Q: What is the target?

A: It is a bacterial protein containing a CRM domain, a small fold known for binding RNA. The binder is a nanobody.

Q: These are the starting sequences.

Target: MTQLKGFQRKYLRELAHSLKPVVSIGQKGITDAVIRTIDEALDTHELIKLKLLAFKEKDQKKEIIERIEVENKCEVAGTIGHTAILFRQHQDPEKRKITLP

Nanobody: EVQLVESGGGVVQPGGSLRLSCAASGSDFSAYTLAWYRQAPGKQRELVALIGPSGRTSSADSVKGRFTISRVNAKDTVYLQMNSLRPEDTALYYCYMQRSRSGRYDDYWGQGTLVTVSS

Predicted starting complex, target first:
Amino acid sequence: MTQLKGFQRKYLRELAHSLKPVVSIGQKGITDAVIRTIDEALDTHELIKLKLLAFKEKDQKKEIIERIEVENKCEVAGTIGHTAILFRQHQDPEKRKITLP
Amino acid sequence: EVQLVESGGGVVQPGGSLRLSCAASGSDFSAYTLAWYRQAPGKQRELVALIGPSGRTSSADSVKGRFTISRVNAKDTVYLQMNSLRPEDTALYYCYMQRSRSGRYDDYWGQGTLVTVSS
Repeated sequence: MTQLKGFQRKYLRELAHSLKPVVSIGQKGITDAVIRTIDEALDTHELIKLKLLAFKEKDQKKEIIERIEVENKCEVAGTIGHTAILFRQHQDPEKRKITLP
Repeated sequence: EVQLVESGGGVVQPGGSLRLSCAASGSDFSAYTLAWYRQAPGKQRELVALIGPSGRTSSADSVKGRFTISRVNAKDTVYLQMNSLRPEDTALYYCYMQRSRSGRYDDYWGQGTLVTVSS
């Protein structure tokens, strides 16, 4: 059941503060190209930031985020305004760049 | 052991309807995100629809307005209502559920149920 713990989410949000978004999700929503871009970015960096430009309502943002979590097998550490912070720990321990507290 | 068992597949004419069911066992069903994927011959497996623990749904554009995912937690069952079926919906349909734990994913797949849409 439980995803990242609260203090881990806070840690990841703080770590992500200075990151630039790797992709902006526009009116077309989630495309295969967007999914592939997110997957590559998570595999390289483990912690990334997205811009959700076309989604102003809370429920629209939640729907998009849930789809990304399923498709990219990642967790959302938080949303701040129009950005979402995603985390996916690399499967290979030797390639991991982020250690969770 | 977690098991997912799909049923409801079959042969149907274009424009017809089918309802797929997937019964889960050995899990805390209500905590999972449930999804249906499909794989047509020669194509990659693709997401058809998903439903989260809160009941929020999402569907692929290709099935939007025609397919509806639902869940009944009391029965540990997820459904896919497929209406206005087209020949391009022909595929093996897989039940899938996933849950994140501490940066890792627990996920499970069913064996699949075949849907054939032909005249």

Where is the site?

A: It covers the target's helical stretch from Lys62 to Glu71, the following Lys73, Cys74 and Glu75, and nearby loops. Numbering runs sequentially along each chain rather than by an antibody scheme, and every mutation is in the nanobody. All structures and binding effects here are computed, and none has been tested experimentally.

Q: Could Y96R/Y105S cost the binder some of its grip?

A: Yes, the predicted grip loosens, and no reliable pose emerges. In CDR3, Tyr96 only grazes target Val70 and Lys73, while Tyr105 rests on target Lys73 and Cys74 and hydrogen-bonds to the Cys74 backbone. Losing either ring could be responsible.

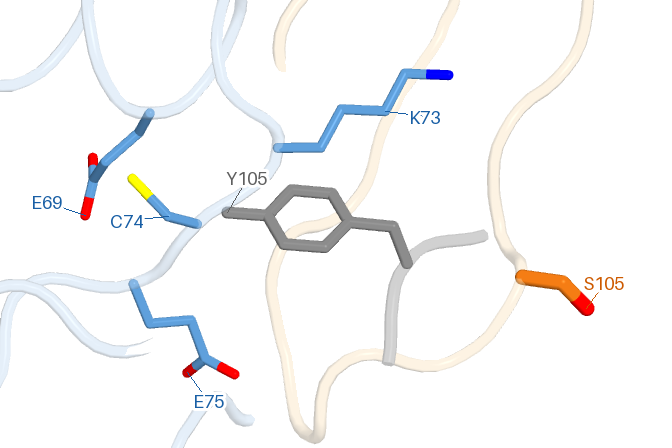
Y105S is overlaid on the earlier pose near target Lys73 and Cys74, with the old side chain gray, the new one orange and target residues blue. Only one of the repeated predictions is pictured each time, with dashes for its possible hydrogen bonds; some don't hold up in repeat predictions, and the text doesn't count them.

Q: If R101S/R104P were made, would binding suffer?

A: Yes, binding is predicted to suffer, and the pose becomes uncertain. These CDR3 arginines touch little: Arg101 brushes target Met1 and Thr2, and Arg104 has no steady partner. Proline may constrain the loop, but the contacts offer no explanation.

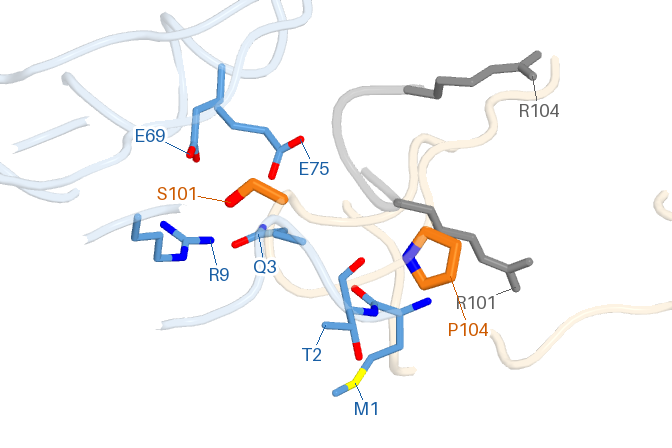
R101S/R104P is overlaid on the earlier pose near target Met1, Thr2 and Glu75.

Q: Which direction does affinity move with R99I?

A: Downward, by prediction, with no dependable pose. Arg99 in CDR3 only skims target Met1 and Thr2, too little to account for the decline.

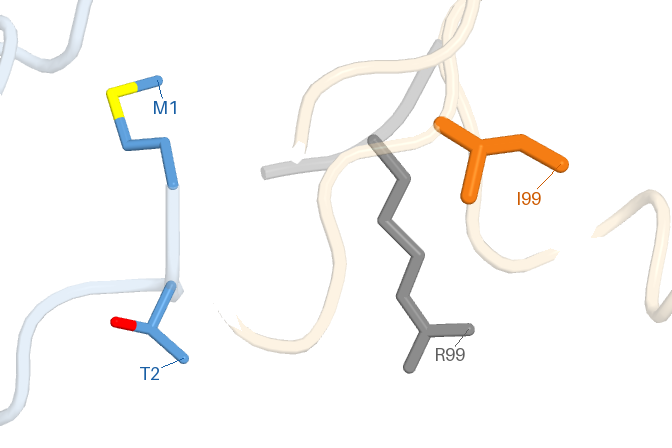
R99I is shown with target Met1 and Thr2.

Q: Could L50F weaken the hold on the target?

A: No, the modeled hold tightens. Leu50 in CDR2 lies against target Arg67 and Val70, and phenylalanine keeps both while reaching Glu66. Its broad ring probably covers more of the helix's nonpolar surface. In CDR3, Gly103 gains a backbone hydrogen bond with target Gln89, which Arg104 now touches too. This variant becomes the working design.

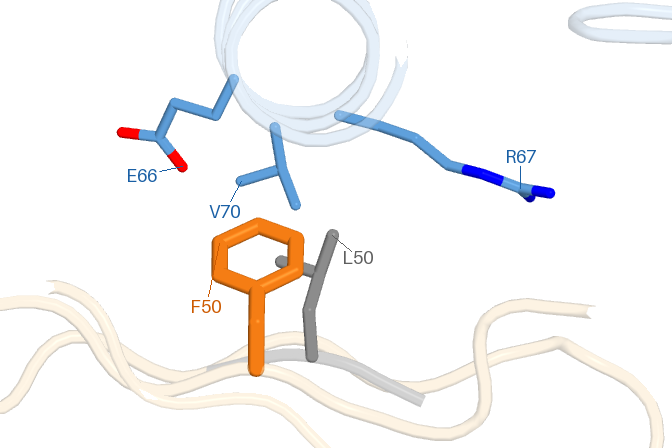
L50F is shown with target Glu66, Arg67 and Val70.

Q: Would binding suffer with Y105N?

A: Yes, severely in the prediction, and no convincing pose remains. Tyr105 lies against target Lys73. An aromatic ring can cover lysine's hydrocarbon stem, which the small, polar asparagine probably cannot.

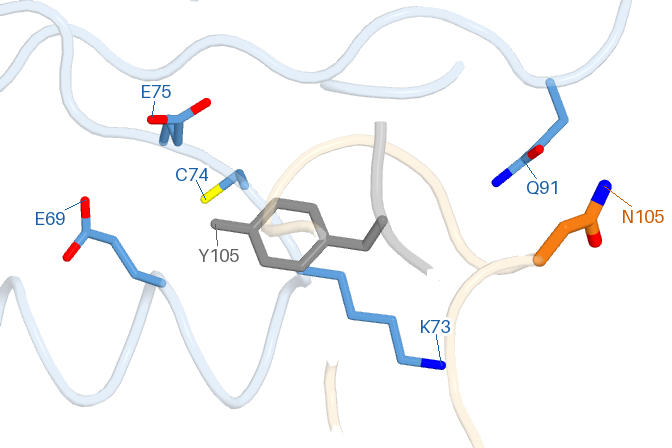
Y105N is overlaid on the earlier pose near target Lys73, Cys74 and Gln91.

Q: Which way does affinity go with Y96R alone?

A: Sharply downward in the model, leaving the pose unresolved. Tyr96 hardly touches target Lys73. Arginine might repel that lysine or disturb the nanobody's own packing, but so faint a contact settles neither idea.

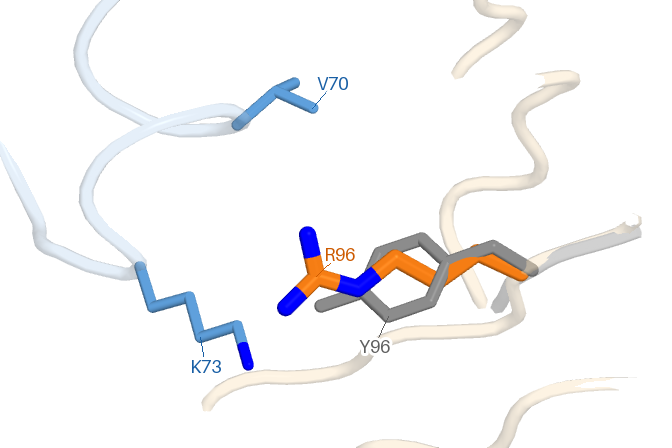
Y96R is overlaid on the earlier pose near target Val70 and Lys73.

Q: Could R56G/R101L cost some grip?

A: Yes, the computed grip loosens greatly, with no trustworthy pose. Arg56 in CDR2 lies against target Lys62 and Glu66, forming a salt bridge with the glutamate despite the lysine's like charge. Glycine cannot supply those side-chain contacts. Arg101, resting on target Met1, also changes, so the blame cannot be assigned.

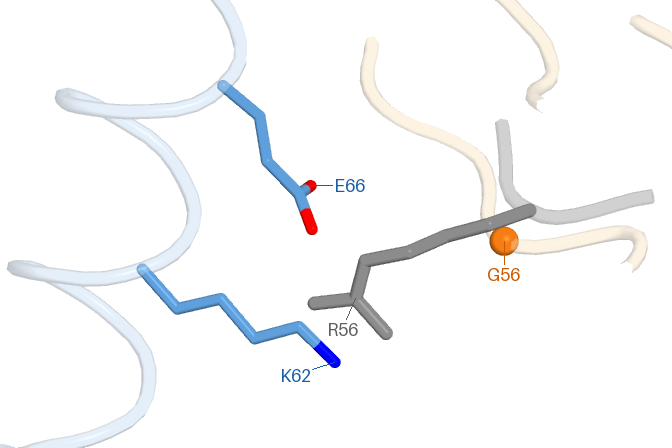
R56G is shown with target Lys62 and Glu66.

Q: If F50I/G103N were made, would binding suffer?

A: Yes, predicted binding falls steeply, and the binder finds no settled position. Isoleucine removes the ring covering target Glu66, Arg67 and Val70. Asparagine may strain the loop where Gly103 bonds backbone to backbone with target Gln89. Either could explain it.

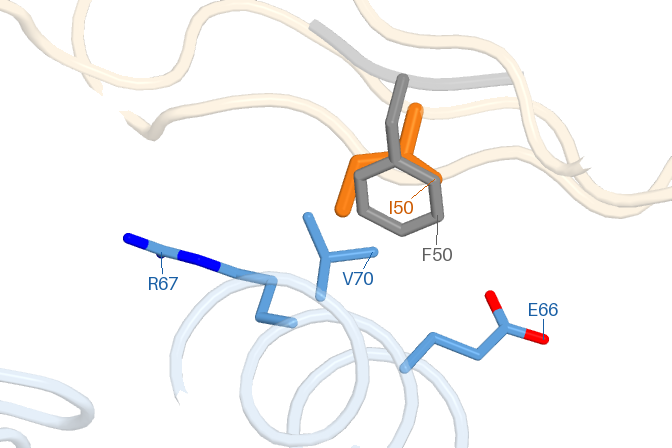
F50I is shown with target Glu66, Arg67 and Val70.

Q: Where does affinity move with R99N/R101L?

A: Far downward, the model suggests, without a credible pose. Arg99 grazes target Met1 and Arg101 rests against it. The variant removes two positive charges from CDR3, but those modest contacts do not explain so large a loss.

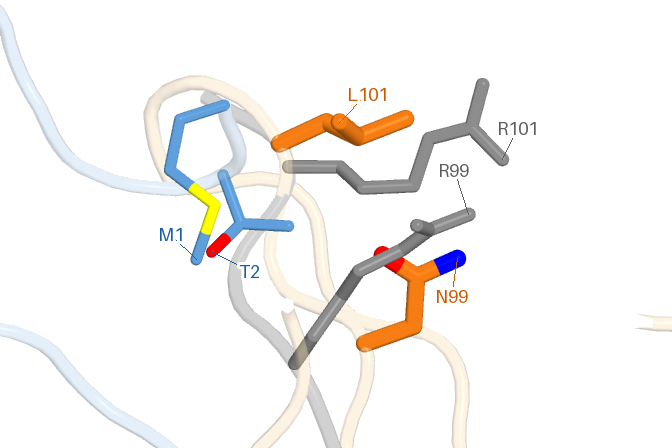
R99N/R101L is shown with target Met1 and Thr2.

Q: Could R56E loosen the grip?

A: Yes, the predicted grip is much weaker, and the pose is lost. Arg56's salt bridge partner, target Glu66, would now face another acid. Target Lys62 could offer compensation, but apparently not enough in this design.

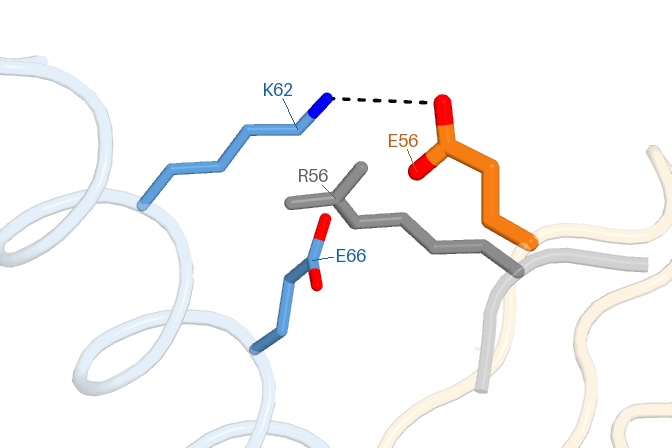
R56E is shown with target Lys62 and Glu66.

Q: Would S58T/D107K hurt binding?

A: Yes, heavily in the prediction, with no reliable placement. Ser58 in CDR2 just brushes target Glu63, whereas Asp107 in CDR3 forms a salt bridge with target Lys73. Turning that attraction into repulsion is the likelier cause, though the mutations are not separated.

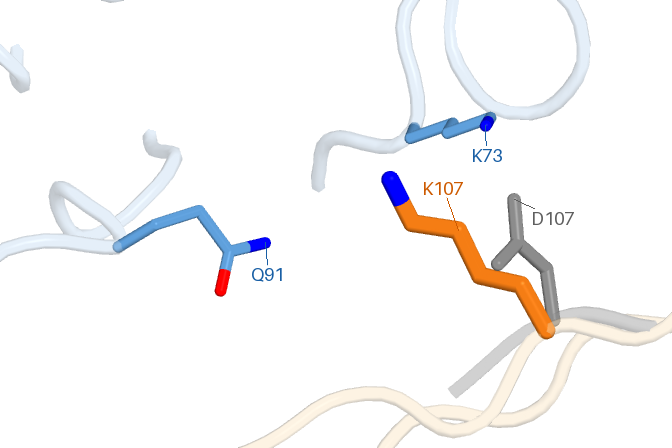
D107K is overlaid on the earlier pose near target Lys73 and Gln91.

Q: Which direction does affinity take with S100D/R101F?

A: Steeply downward, as computed, and the pose is undetermined. Ser100 in CDR3 sits against target Glu75, so aspartate could bring two negative charges together. Replacing Arg101 beside target Met1 with phenylalanine may also contribute.

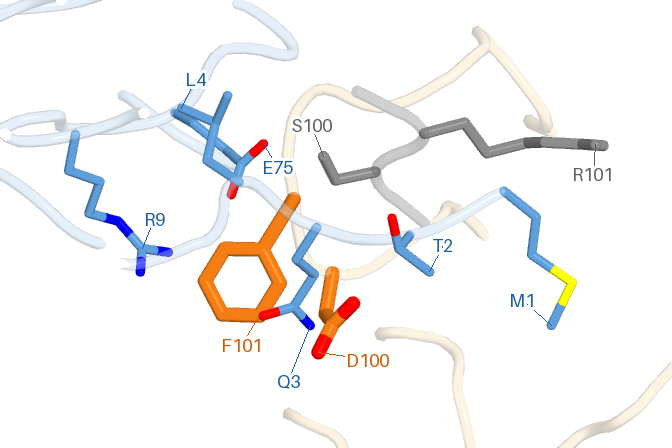
S100D/R101F is overlaid on the earlier pose near target Met1 and Glu75.

Q: Could S58Y/D107E cost the binder some grip?

A: No, the predicted grip tightens. Where Ser58 only grazed target Glu63, tyrosine lies against Glu63 and Arg67 and hydrogen-bonds to the arginine. The longer Glu107 keeps the salt bridge with target Lys73 and adds packing against it. Tyr105 also reaches target Gln91, although framework Leu47 loses target Val70 and Ser102 loses a backbone bond with target Thr2. Either mutation may supply the gain, and both enter the working design.

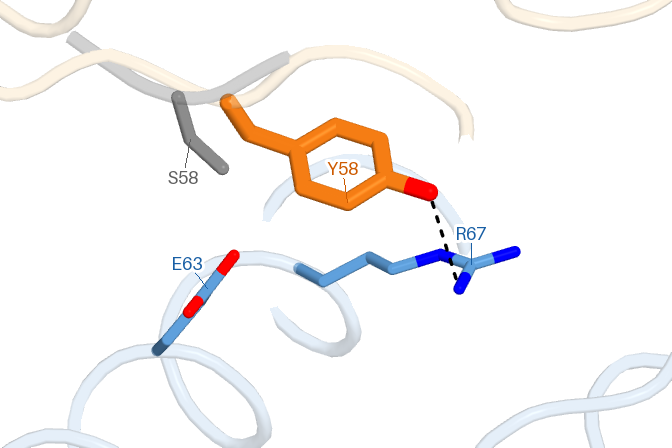
S58Y is shown with target Glu63 and Arg67.

Q: If G103L/R104M were made, would binding suffer?

A: Yes, modeled binding drops greatly. Gly103's backbone hydrogen-bonds to target Glu75 and Gln89, and Arg104 also bonds to Gln89. All those bonds disappear: Leu103 instead touches target Thr2, Leu4 and Leu100, and Met104 touches Thr2. Packing of Ser100 on target Glu75 and Glu107 on target Lys73 goes too. The new nonpolar contacts seem a poor trade for the loop's hydrogen bonds.

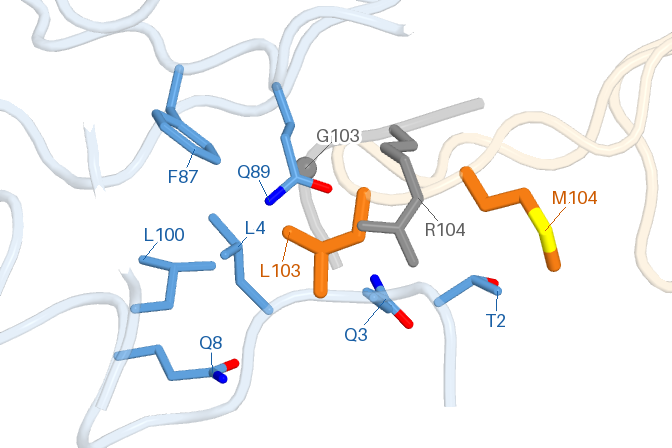
G103L/R104M is shown with target Thr2, Leu4, Gln89 and Leu100.

Q: Which way does F50R move affinity?

A: Far downward in the prediction, with no clear pose. Phe50 covers target Glu66, Arg67 and Val70. Arginine could in principle pair with the glutamate, but a charge beside Arg67 and the nonpolar Val70 probably costs more.

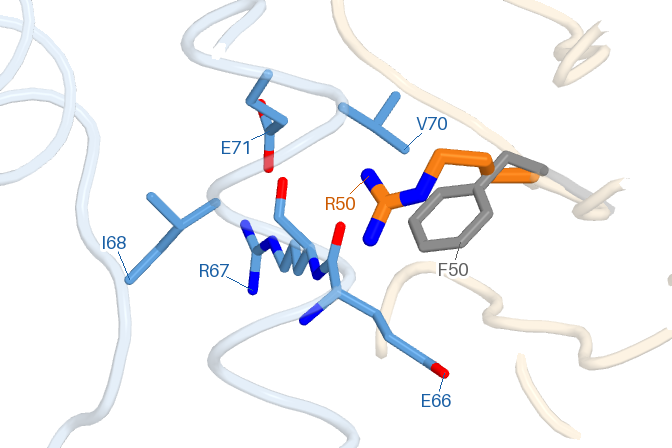
F50R is overlaid on the earlier pose near target Glu66, Arg67 and Val70.

Q: Could R56E/R101L weaken the grip?

A: No, the predicted grip stays about as before. Position 56 swaps salt bridge partners, from target Glu66 to Lys62, and now has Glu66 as its like-charged neighbor. Leu101, like Arg101, only skims the target, and Ser102 regains its backbone bond with target Thr2. R56E fared much worse earlier, so its effect seems to depend on the rest of the binder, perhaps Tyr58, Glu107 or Leu101. The working design keeps both arginines.

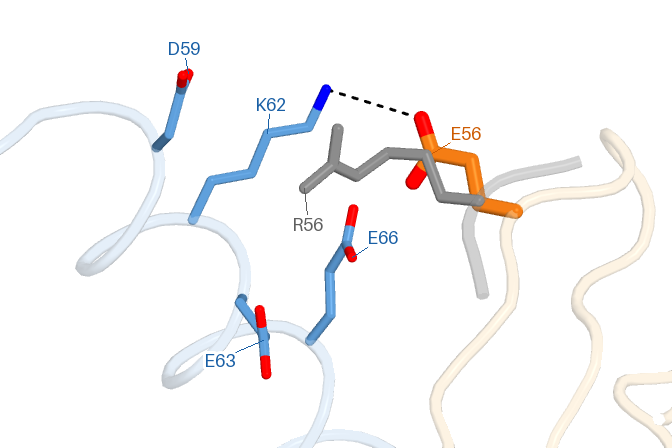
R56E is shown with target Lys62 and Glu66.

Q: Would binding suffer with G52L/S102N?

A: No, binding is actually predicted to improve. Gly52 in CDR2 has no steady contact, while leucine reaches target Met1 and Glu66, plausibly filling unused space. In CDR3, Ser102's faint contacts give way to a backbone hydrogen bond from Asn102 to target Glu75. Thr33 in CDR1 also settles against target Val70, and Arg104 against target Arg96. Both mutations join the working design, their separate contributions unknown.

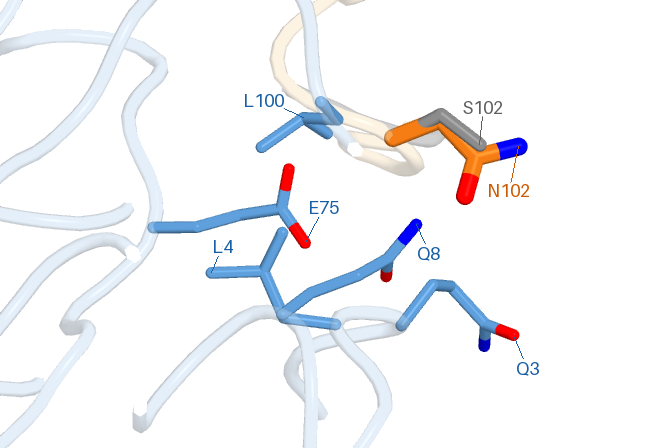
S102N is shown with target Gln3, Leu4 and Glu75.

Q: Which direction does affinity move with R56E/Y105S?

A: Strongly downward, by prediction, and no firm pose survives. Arg56's salt bridge with target Glu66 is given up, along with the Tyr105 ring lying against target Lys73, Arg88 and Gln91. Every variant replacing that tyrosine does worse, which casts suspicion on Y105S, but R56E can also be costly.

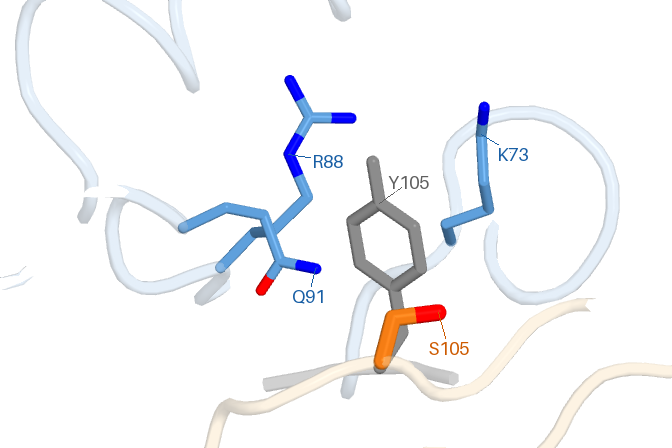
Y105S is overlaid on the earlier pose near target Lys73, Arg88 and Gln91.

Q: Which design is best overall?

A: The one carrying L50F/G52L/S58Y/S102N/D107E. It is predicted to bind far better than the start, and its interface is modeled with confidence.

Its sequence is: EVQLVESGGGVVQPGGSLRLSCAASGSDFSAYTLAWYRQAPGKQRELVAFILPSGRTYSADSVKGRFTISRVNAKDTVYLQMNSLRPEDTALYYCYMQRSRNGRYDEYWGQGTLVTVSS

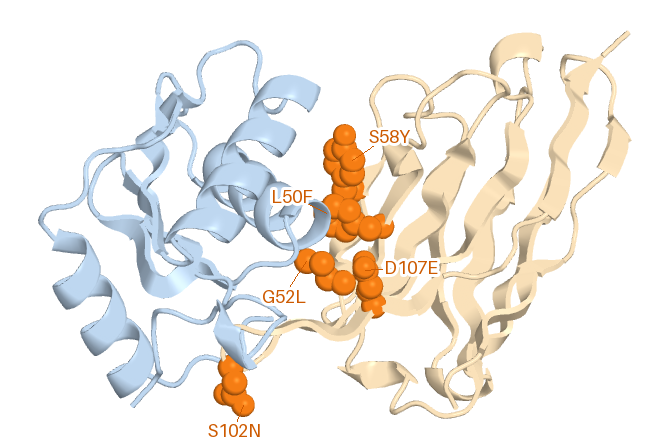
The whole final complex has the target in pale blue, the binder in pale orange and side chains that differ from the start as orange spheres.

Q: What does this target want from a binder?

A: The predictions favor covering the target helix around Glu66, Arg67 and Val70 with large side chains. The clearest case is an aromatic ring at binder position 50. Leucine at 52 and a hydrogen-bonding tyrosine at 58 also appear helpful, though each arrives with a second mutation. Arginine is the safer choice at 56, with glutamate tolerated in only one setting.

In CDR3, they favor tyrosine at 105 and an acid at 107, both meeting target Lys73. They also favor keeping Asn102 and Gly103, whose backbones bond to target Glu75 and, for the glycine, Gln89.

They argue against arginine at binder position 50 or 96 and small polar residues at 105. On evidence from paired mutations only, they also discourage lysine at 107, an acid at 100 and added bulk at 103. Even lightly touching residues such as Tyr96 and Arg99 are best kept, since replacing them lowers predicted binding.